Scientist: The target is the flagellar secretion chaperone FliS.

Its sequence is: MLCSKQQALYAYTQTRISSIEHPLDPIIMLYESSIEALGKAVEAIREKDIQRKIRYIDKAIAILEGLLSSLNTEVGGEIALNLQELYLYMIKELTTANIKNDTAKVEHVTTLLKELKEAWTQIRLEFKSNQ

The starting antibody Fv is: VH: EVQLQESGPSLVKPSQTLSLTCSVTGDSDLIFLWSWIRKFPGNKLEYMGYIRDEGYPYYHPSLKSRISITRDTSKNQYYLQLNSVTTEDTATYYCASLLVRVWGAGTTVTVSS VL: DIVLTQSPATLSVTPGDSVSLSCRASQSRSKLLHWYQQKSHESPRLLIKYASILTSGIPSRFSGSGSGTDFTLSINSVETEDFGMYFCQQSNSNPSTFGGGTKLEIK

Predicted structure:
């Protein structure tokens, strides 16, 4: 249990000390931004606004690629590897949704992102309370 | 649509500092990480490093002692400084988005006396 | 640093031929490997991301496959605009690294 939470934190821990007070805050902000973008993408699909749909799905994909590229799979262990696979899945699903205007796929990825954001938030709270 | 354009000197003398600017125009909301990449004579590409939106940089270990990547978000500009250049730093320098989805046009820099 | 070895260094073909370009990584990259094309006097352009995902706007004659250490870019029925340099890039480990390139040229 404790090893799993510590391993999750290591998935995004950098070797260089950051001036950021908590290392997960920028990660949680990226999750929030991607969730917001996907909500707007669903709206754009419903309004048949193809340009706004492409913009917002592409924004969410770019955020996922940033989260993926920031993973430290060498020290983050199995959790970092699982996150890598999950982000790749989400990128592929959103790529397909963008082609097919598939709101169900967009909403599925959004649900996964909300669940992950909640998990990161719990880890963030435990990290801060142990300081 | 996002466009990236490098600017700076085309000629720098050995031991000087190379300073390049990447100007970003268009919708930069889709870019969260800006990279500098260089292409040497002979077509070898080197990923020099990046800077994230929150200002957190990463540098290639071989360049770490002499490279600086910074930004000015009010100008939508990103900067490369490479100190103490030698002729081995002669290359075409590119700024690029994450995964190099969008590349600048490139600027060729020659390091020569 | 992760070394990417591209082969062959030069591949001479006639338009209409189908070709495969190889990229071999010194350590497993999972699927975090990408393919770029660079034509003369142009900036590189992303063709395939994450081993097999075709970038929007890239013709379907391009495809990618592989996982781990061995990756392949395939071009089904090469067209005259396809000649140029092809690079692979890994993004699994910092620093990100590129292969040495394969030159695709007309025979």
């Amino acid at each position: 249990m404790l090893c799993s939470k510590q391993q999750a934190l290591y998935a995004y821990t950098q070797t260089r000390i950051s001036s950021i007070e908590h290392p997960l805050d920028p990660i949680i902000m990226l999750y929030e931004s991607s969730i917001e973008a996907l909500g707007k993408a669903v709206e754009a699909i419903r309004e048949k606004d193809i340009q706004r749909k492409i913009r917002y799905i592409d924004k969410a994909i770019a955020i996922l690629e940033g989260l993926l590229s920031s993973l430290n799979t060498e020290v983050g262990g199995e959790i970092a590897l699982n996150l890598q696979e999950l982000y790749l899945y989400m990128i592929k699903e959103l790529t397909t949704a963008n082609i097919k205007n598939d709101t169900a796929k967009v909403e599925h990825v959004t649900t996964l992102l909300k669940e992950l954001k909640e998990a990161w938030t719990q880890i963030r709270l435990e990290f801060k309370s142990n300081q | 649509e996002v466009q990236l354009q490098e600017s700076g000197p085309s000629l720098v003398k050995p031991s000087q500092t190379l300073s390049l600017t990447c100007s970003v125009t268009g919708d930069s909301d889709l870019i969260f990480l800006w990279s500098w990449i260089r292409k040497f004579p002979g077509n070898k590409l080197e990923y020099m490093g990046y800077i994230r939106d929150e200002g957190y940089p990463y540098y290639h270990p071989s360049l770490k002692s002499r490279i600086s990547i910074t930004r000015d978000t009010s100008k939508n500009q990103y900067y490369l400084q490479l100190n103490s250049v030698t002729t081995e730093d002669t290359a075409t320098y590119y700024c690029a988005s994450l995964l190099v989805r969008v590349w600048g046009a490139g600027t060729t820099v020659t390091v020569s006396s | 640093d992760i070394v990417l070895t591209q082969s062959p260094a030069t591949l001479s073909v006639t338009p209409g031929d189908s070709v495969s370009l190889s990229c071999r990584a010194s350590q497993s990259r999972s699927k975090l490997l990408h393919w770029y094309q660079q034509k003369s006097h142009e900036s590189p352009r992303l063709l395939i991301k994450y081993a097999s995902i075709l970038t929007s706007g890239i013709p379907s004659r391009f495809s990618g496959s592989g996982s781990g250490t061995d990756f392949t870019l395939s071009i089904n029925s090469v067209e005259t605009e396809d000649f140029g340099m092809y690079f692979c890039q890994q993004s699994n480990s910092n620093p990100s690294t590129f292969g040495g390139g394969t030159k695709l040229e007309i025979k």

Colleague: All structures and effects on binding here are computed, not measured.

Scientist: Numbering each chain sequentially, with H: for heavy, L: for light and no prefix for the target, what does L:Lys31→Ile + L:Leu32→His do?

Colleague: Predicted affinity falls, so the starting design remains the parent. In CDR-L1, L:Lys31 only grazes Leu88, while L:Leu32 packs against Leu68, Gln84 and Leu88. The isoleucine sits more firmly on Leu88. The histidine keeps Leu68 and Gln84 and adds a hydrogen bond to the latter, but loses Leu88. A polar ring may suit this leucine-rich patch poorly, though the two substitutions cannot be judged separately.

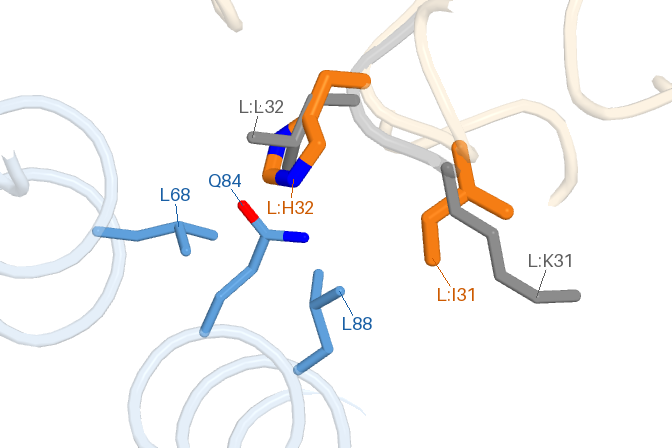
L:Lys31→Ile + L:Leu32→His near Leu68, Gln84 and Leu88, with old side chains in gray, new ones in orange and target residues in blue. Dashes in these pictures mark polar contacts in a single prediction; some don't hold up in repeat predictions, and the text doesn't count them.

Scientist: What about H:Arg52→Leu, in CDR-H2?

Colleague: It is expected to reduce affinity sharply, and the parent stays. The arginine hydrogen-bonds to Ser70, which leucine's shorter, nonpolar side chain cannot do. That loss may contribute, but the candidate's placement on the target is too uncertain to say what the leucine touches.

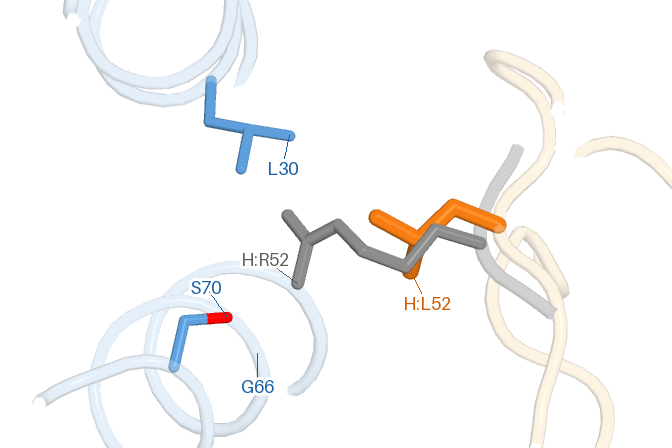
H:Arg52→Leu laid onto the parent's pose, with Leu30, Gly66 and Ser70.

Scientist: And next door, H:Asp53→Phe?

Colleague: Predicted affinity rises, making this the new parent. The aspartate has no consistent partner on the target, whereas the phenylalanine packs against Leu30. In CDR-H1, H:Leu30 loses its contact with Asp58, but replacing an unpaired charge with a ring that covers hydrophobic surface seems to outweigh that.

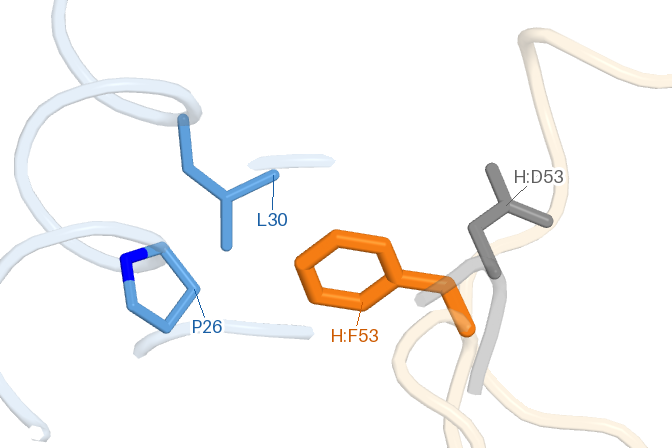
H:Asp53→Phe with the target's Pro26 and Leu30.

Scientist: How does H:Ser28→Thr + H:Leu99→Asn fare?

Colleague: The pair is expected to enhance affinity, and both substitutions carry forward. H:28, in CDR-H1, makes no lasting target contact as either residue. In CDR-H3, H:Leu99 packs against Glu65, while the asparagine lightly brushes Ala62, Glu65 and Gly66. An amide may be a better neighbor for a carboxylate and the helix backbone, but such faint contacts do not explain the gain, and the threonine could contribute.

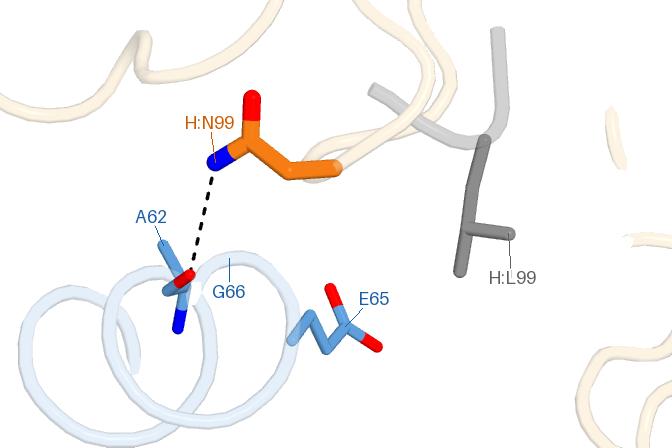
H:Leu99→Asn with Ala62, Glu65 and Gly66, the old binder laid onto the new pose.

Scientist: What happens with H:Asp27→Glu + H:Tyr56→Phe?

Colleague: Predicted affinity is essentially unchanged, so neither is kept. In CDR-H1, either acid at H:27 forms a salt bridge with Arg55, suggesting that charge matters more than length. In CDR-H2, H:Tyr56 skims Glu21, and the phenylalanine instead skims Gln14, Arg16 and Ile17, so neither ring is firmly engaged.

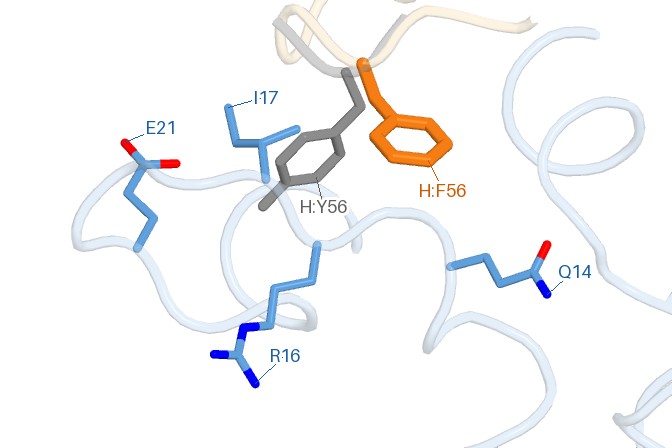
H:Tyr56→Phe with Gln14, Arg16, Ile17 and Glu21.

Scientist: And H:Asn99→Thr + L:Leu32→Ser?

Colleague: This candidate is expected to reduce affinity and is set aside. The threonine packs on Ala62, replacing the asparagine's light contacts with Ala62, Glu65 and Gly66. The serine gives up leucine's packing on Leu68, Gln84 and Leu88, retaining only a faint touch on Leu68. Uncovering that hydrophobic patch is a plausible cost, although the threonine may share responsibility.

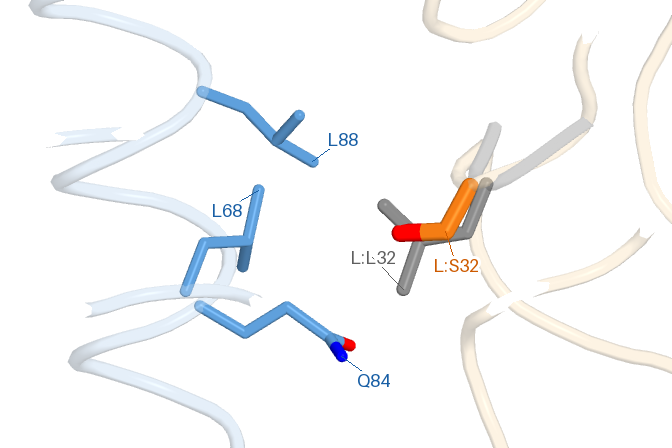
L:Leu32→Ser with Leu68, Gln84 and Leu88.

Scientist: What does H:Arg52→Leu + L:Lys49→Ala give?

Colleague: A large fall in predicted affinity, and the parent is retained. Here H:Arg52 just reaches Gln14 and Ser70, and the leucine only grazes Ser70. L:Lys49, a framework residue, forms a salt bridge with Glu65 that alanine cannot replace. H:Phe32 also loses its packing on Ala62. Removing the salt bridge probably hurts, but H:Arg52→Leu alone was very costly in the starting design, so the alanine's share is unknown.

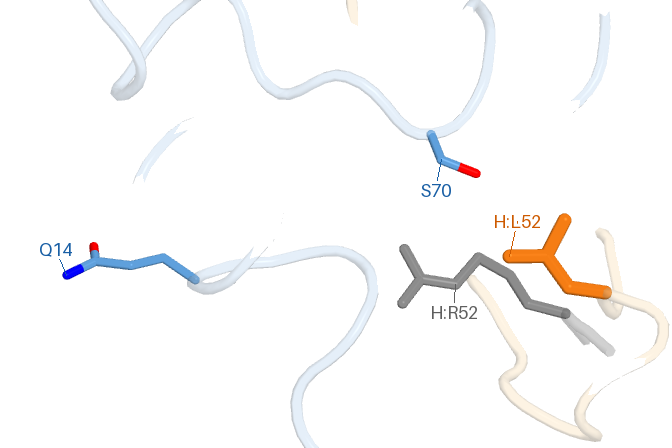
H:Arg52→Leu with Gln14 and Ser70.

Scientist: How about H:Phe32→Leu + H:Glu54→Asp?

Colleague: Predicted affinity rises, and this becomes the parent. In CDR-H1, H:Phe32 packs on the target's Leu30, Ala62 and Ile63, and the leucine keeps Leu30 and Ile63. In CDR-H2, either acid at H:54 rests against Pro26. New packing appears nearby, with H:Leu33 on Gly66 and Ser69, and H:Tyr56 on Gln14. The smaller side chains may let both loops settle closer, though neither can be credited alone.

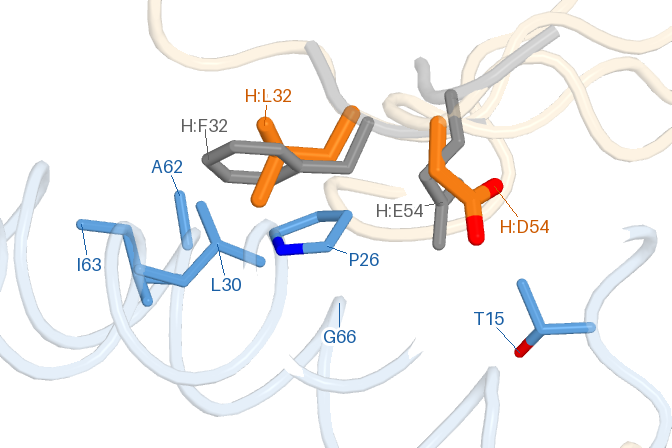
H:Phe32→Leu + H:Glu54→Asp with the target's Thr15, Pro26, Leu30, Ala62, Ile63 and Gly66.

Scientist: What is the effect of H:Val100→Thr + L:Ser30→Arg?

Colleague: Together they are expected to enhance affinity, and both join the parent. In CDR-L1, L:Ser30 hydrogen-bonds to Gln84 and Glu85. The arginine keeps the bond to Gln84, forms a salt bridge with Glu85 and packs against Leu81, making use of both its charged tip and its long stem. In CDR-H3, valine's packing on Ala62 gives way to threonine's light contact with Ala62 and Glu65, and H:Tyr56 loses packing on Arg16. The arginine looks the likelier source of the gain, but it is never tested alone.

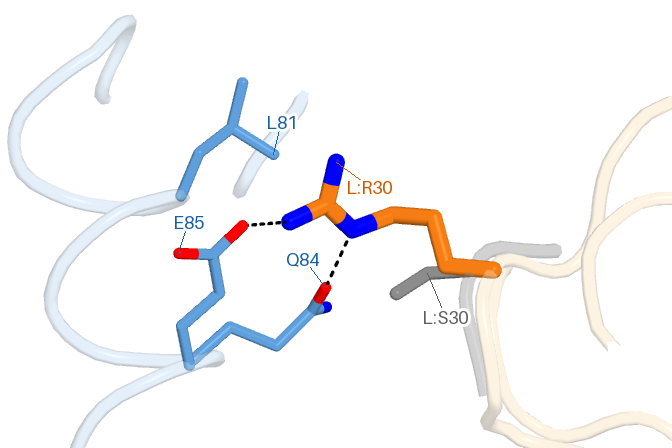
L:Ser30→Arg with Leu81, Gln84 and Glu85.

Scientist: What does H:Arg52→Leu do in this parent?

Colleague: Predicted affinity falls, so the arginine stays. It now packs against Ser70, which the leucine hardly reaches. H:Thr100 gains packing on Ala62, but H:Leu32 loses Gly66, H:Leu33 loses Ser69 and H:Asp54 loses Pro26. Since arginine is preferred even without its hydrogen bond to Ser70, it may also help seat the surrounding loops.

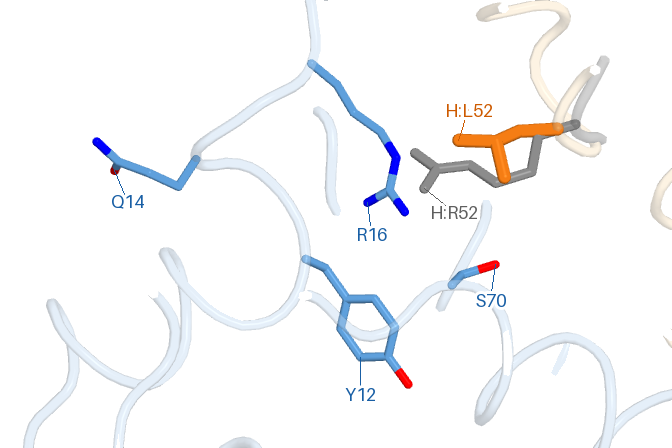
H:Arg52→Leu with Tyr12, Gln14, Arg16 and Ser70.

Scientist: And L:Leu32→Met?

Colleague: Predicted affinity holds about level, and the parent is unchanged. The leucine at this stage packs on Gln84 and Leu88, and the flexible methionine also reaches Leu68. On the heavy chain, H:Leu32 loses Gly66. The light-chain site appears to accept either hydrophobic side chain.

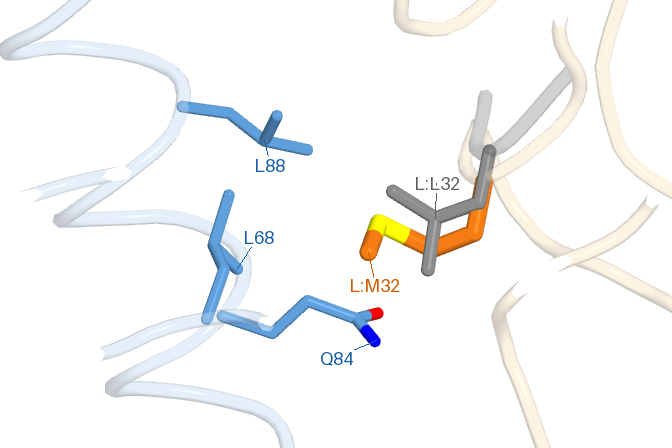
L:Leu32→Met with Leu68, Gln84 and Leu88.

Scientist: What about L:Leu32→Met + L:Asn92→Gln?

Colleague: There is no clear shift in predicted affinity, and neither is adopted. The methionine again adds Leu68 to its packing on Gln84 and Leu88. In CDR-L3, L:Asn92 hydrogen-bonds to Gln84, and the longer glutamine bonds to Thr73 as well. In CDR-L2, L:Ile53 loses its packing on Thr95. The added hydrogen bond brings no evident net benefit, perhaps because water already satisfies these polar groups.

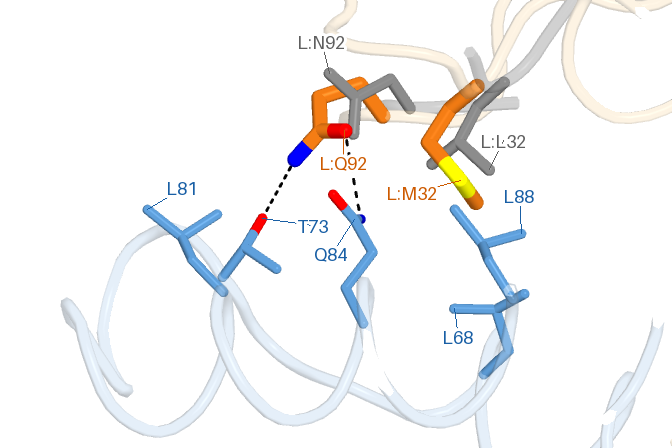
L:Leu32→Met + L:Asn92→Gln with Leu68, Thr73, Leu81, Gln84 and Leu88.

Scientist: And H:Leu33→Val + L:Asn92→Gln?

Colleague: Affinity is expected to stay much the same, so the parent stands. H:Leu33 packs on Gly66 and Ser69, whereas the shorter valine only brushes Ser69. The glutamine preserves the hydrogen bond to Gln84, this time without one to Thr73. Either amide seems adequate, and the lost packing has no apparent cost in this pairing.

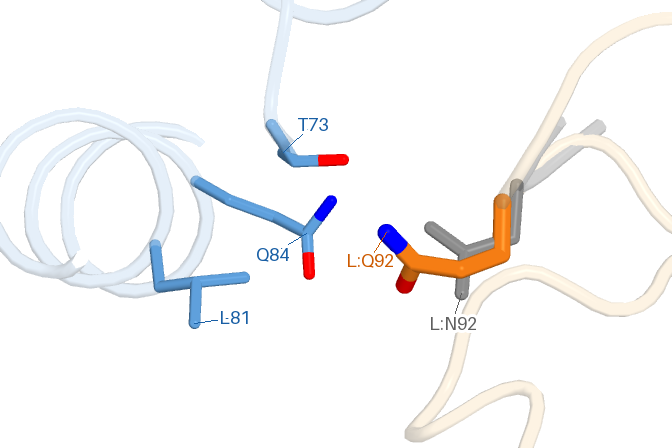
L:Asn92→Gln with Thr73, Leu81 and Gln84.

Scientist: How does H:Leu30→Ile + H:Arg52→Leu compare?

Colleague: It is expected to reduce affinity and is not kept. Either isomer at H:30 packs on Lys59 and Ala62. At H:52, arginine's packing on Ser70 gives way to faint contacts with Thr15 and Ser70. H:Tyr56 gains Arg16 and H:Thr100 gains Ala62, but H:Leu32 and H:Leu33 both lose Gly66, and H:Asp54 loses Pro26. This resembles H:Arg52→Leu alone, so losing the arginine probably accounts for the fall.

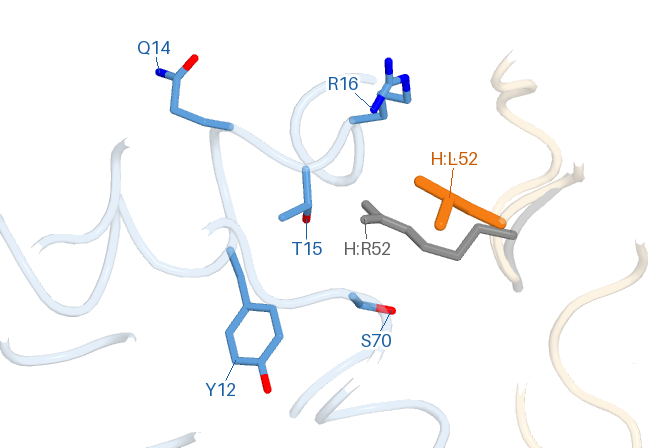
H:Arg52→Leu with Tyr12, Gln14, Thr15, Arg16 and Ser70.

Scientist: Which design comes out best overall?

Colleague: The current parent, carrying H:Ser28→Thr + H:Phe32→Leu + H:Asp53→Phe + H:Glu54→Asp + H:Leu99→Asn + H:Val100→Thr + L:Ser30→Arg. Its predicted affinity is far above that of the starting design, and its interface is modelled with confidence.

Its sequence is: VH: EVQLQESGPSLVKPSQTLSLTCSVTGDTDLILLWSWIRKFPGNKLEYMGYIRFDGYPYYHPSLKSRISITRDTSKNQYYLQLNSVTTEDTATYYCASLNTRVWGAGTTVTVSS VL: DIVLTQSPATLSVTPGDSVSLSCRASQSRRKLLHWYQQKSHESPRLLIKYASILTSGIPSRFSGSGSGTDFTLSINSVETEDFGMYFCQQSNSNPSTFGGGTKLEIK

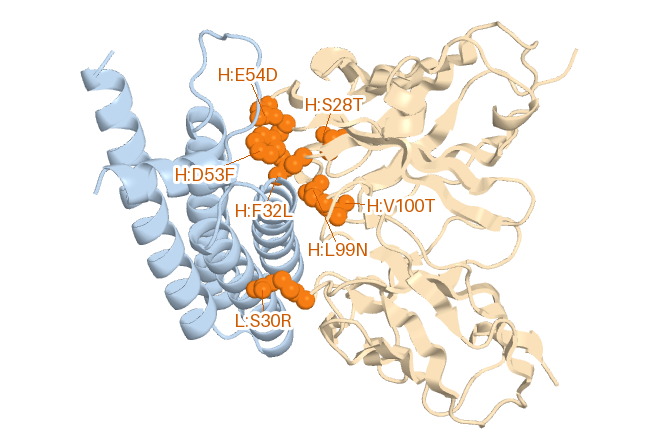
The whole final complex, with the target in pale blue, the binder in pale orange and side chains that differ from the start as orange spheres.

Scientist: So what does FliS want from a binder?

Colleague: The predictions favor hydrophobic packing on its helices, flanked by matching charges. On the heavy chain, that means phenylalanine at H:53 against Pro26, Ile27, Leu30 and Ser70, leucine at H:32 against Leu30, Ile63 and Gly66, and an aliphatic residue at H:30 against Lys59 and Ala62. On the light chain, leucine or methionine at L:32 covers Gln84 and Leu88, while L:Tyr50 packs on Leu68, Leu88 and Ile91.

Among the charges, acids at H:27 and H:29 meet Arg55, with H:29 also reaching Lys59. L:Lys49 and H:Arg101 pair with Glu65, and L:Arg30 with Glu85. Amides fit at L:92, beside Gln84, and at H:99, where asparagine hydrogen-bonds to the backbone of Ala62. Several of these positions are never varied, so their support comes from modelled contacts alone.

The predictions most consistently favor keeping arginine at H:52, beside Ser70, and avoiding leucine there. More tentatively, since the evidence comes from paired substitutions, they disfavor histidine or serine at L:32 and removing the charge at L:49.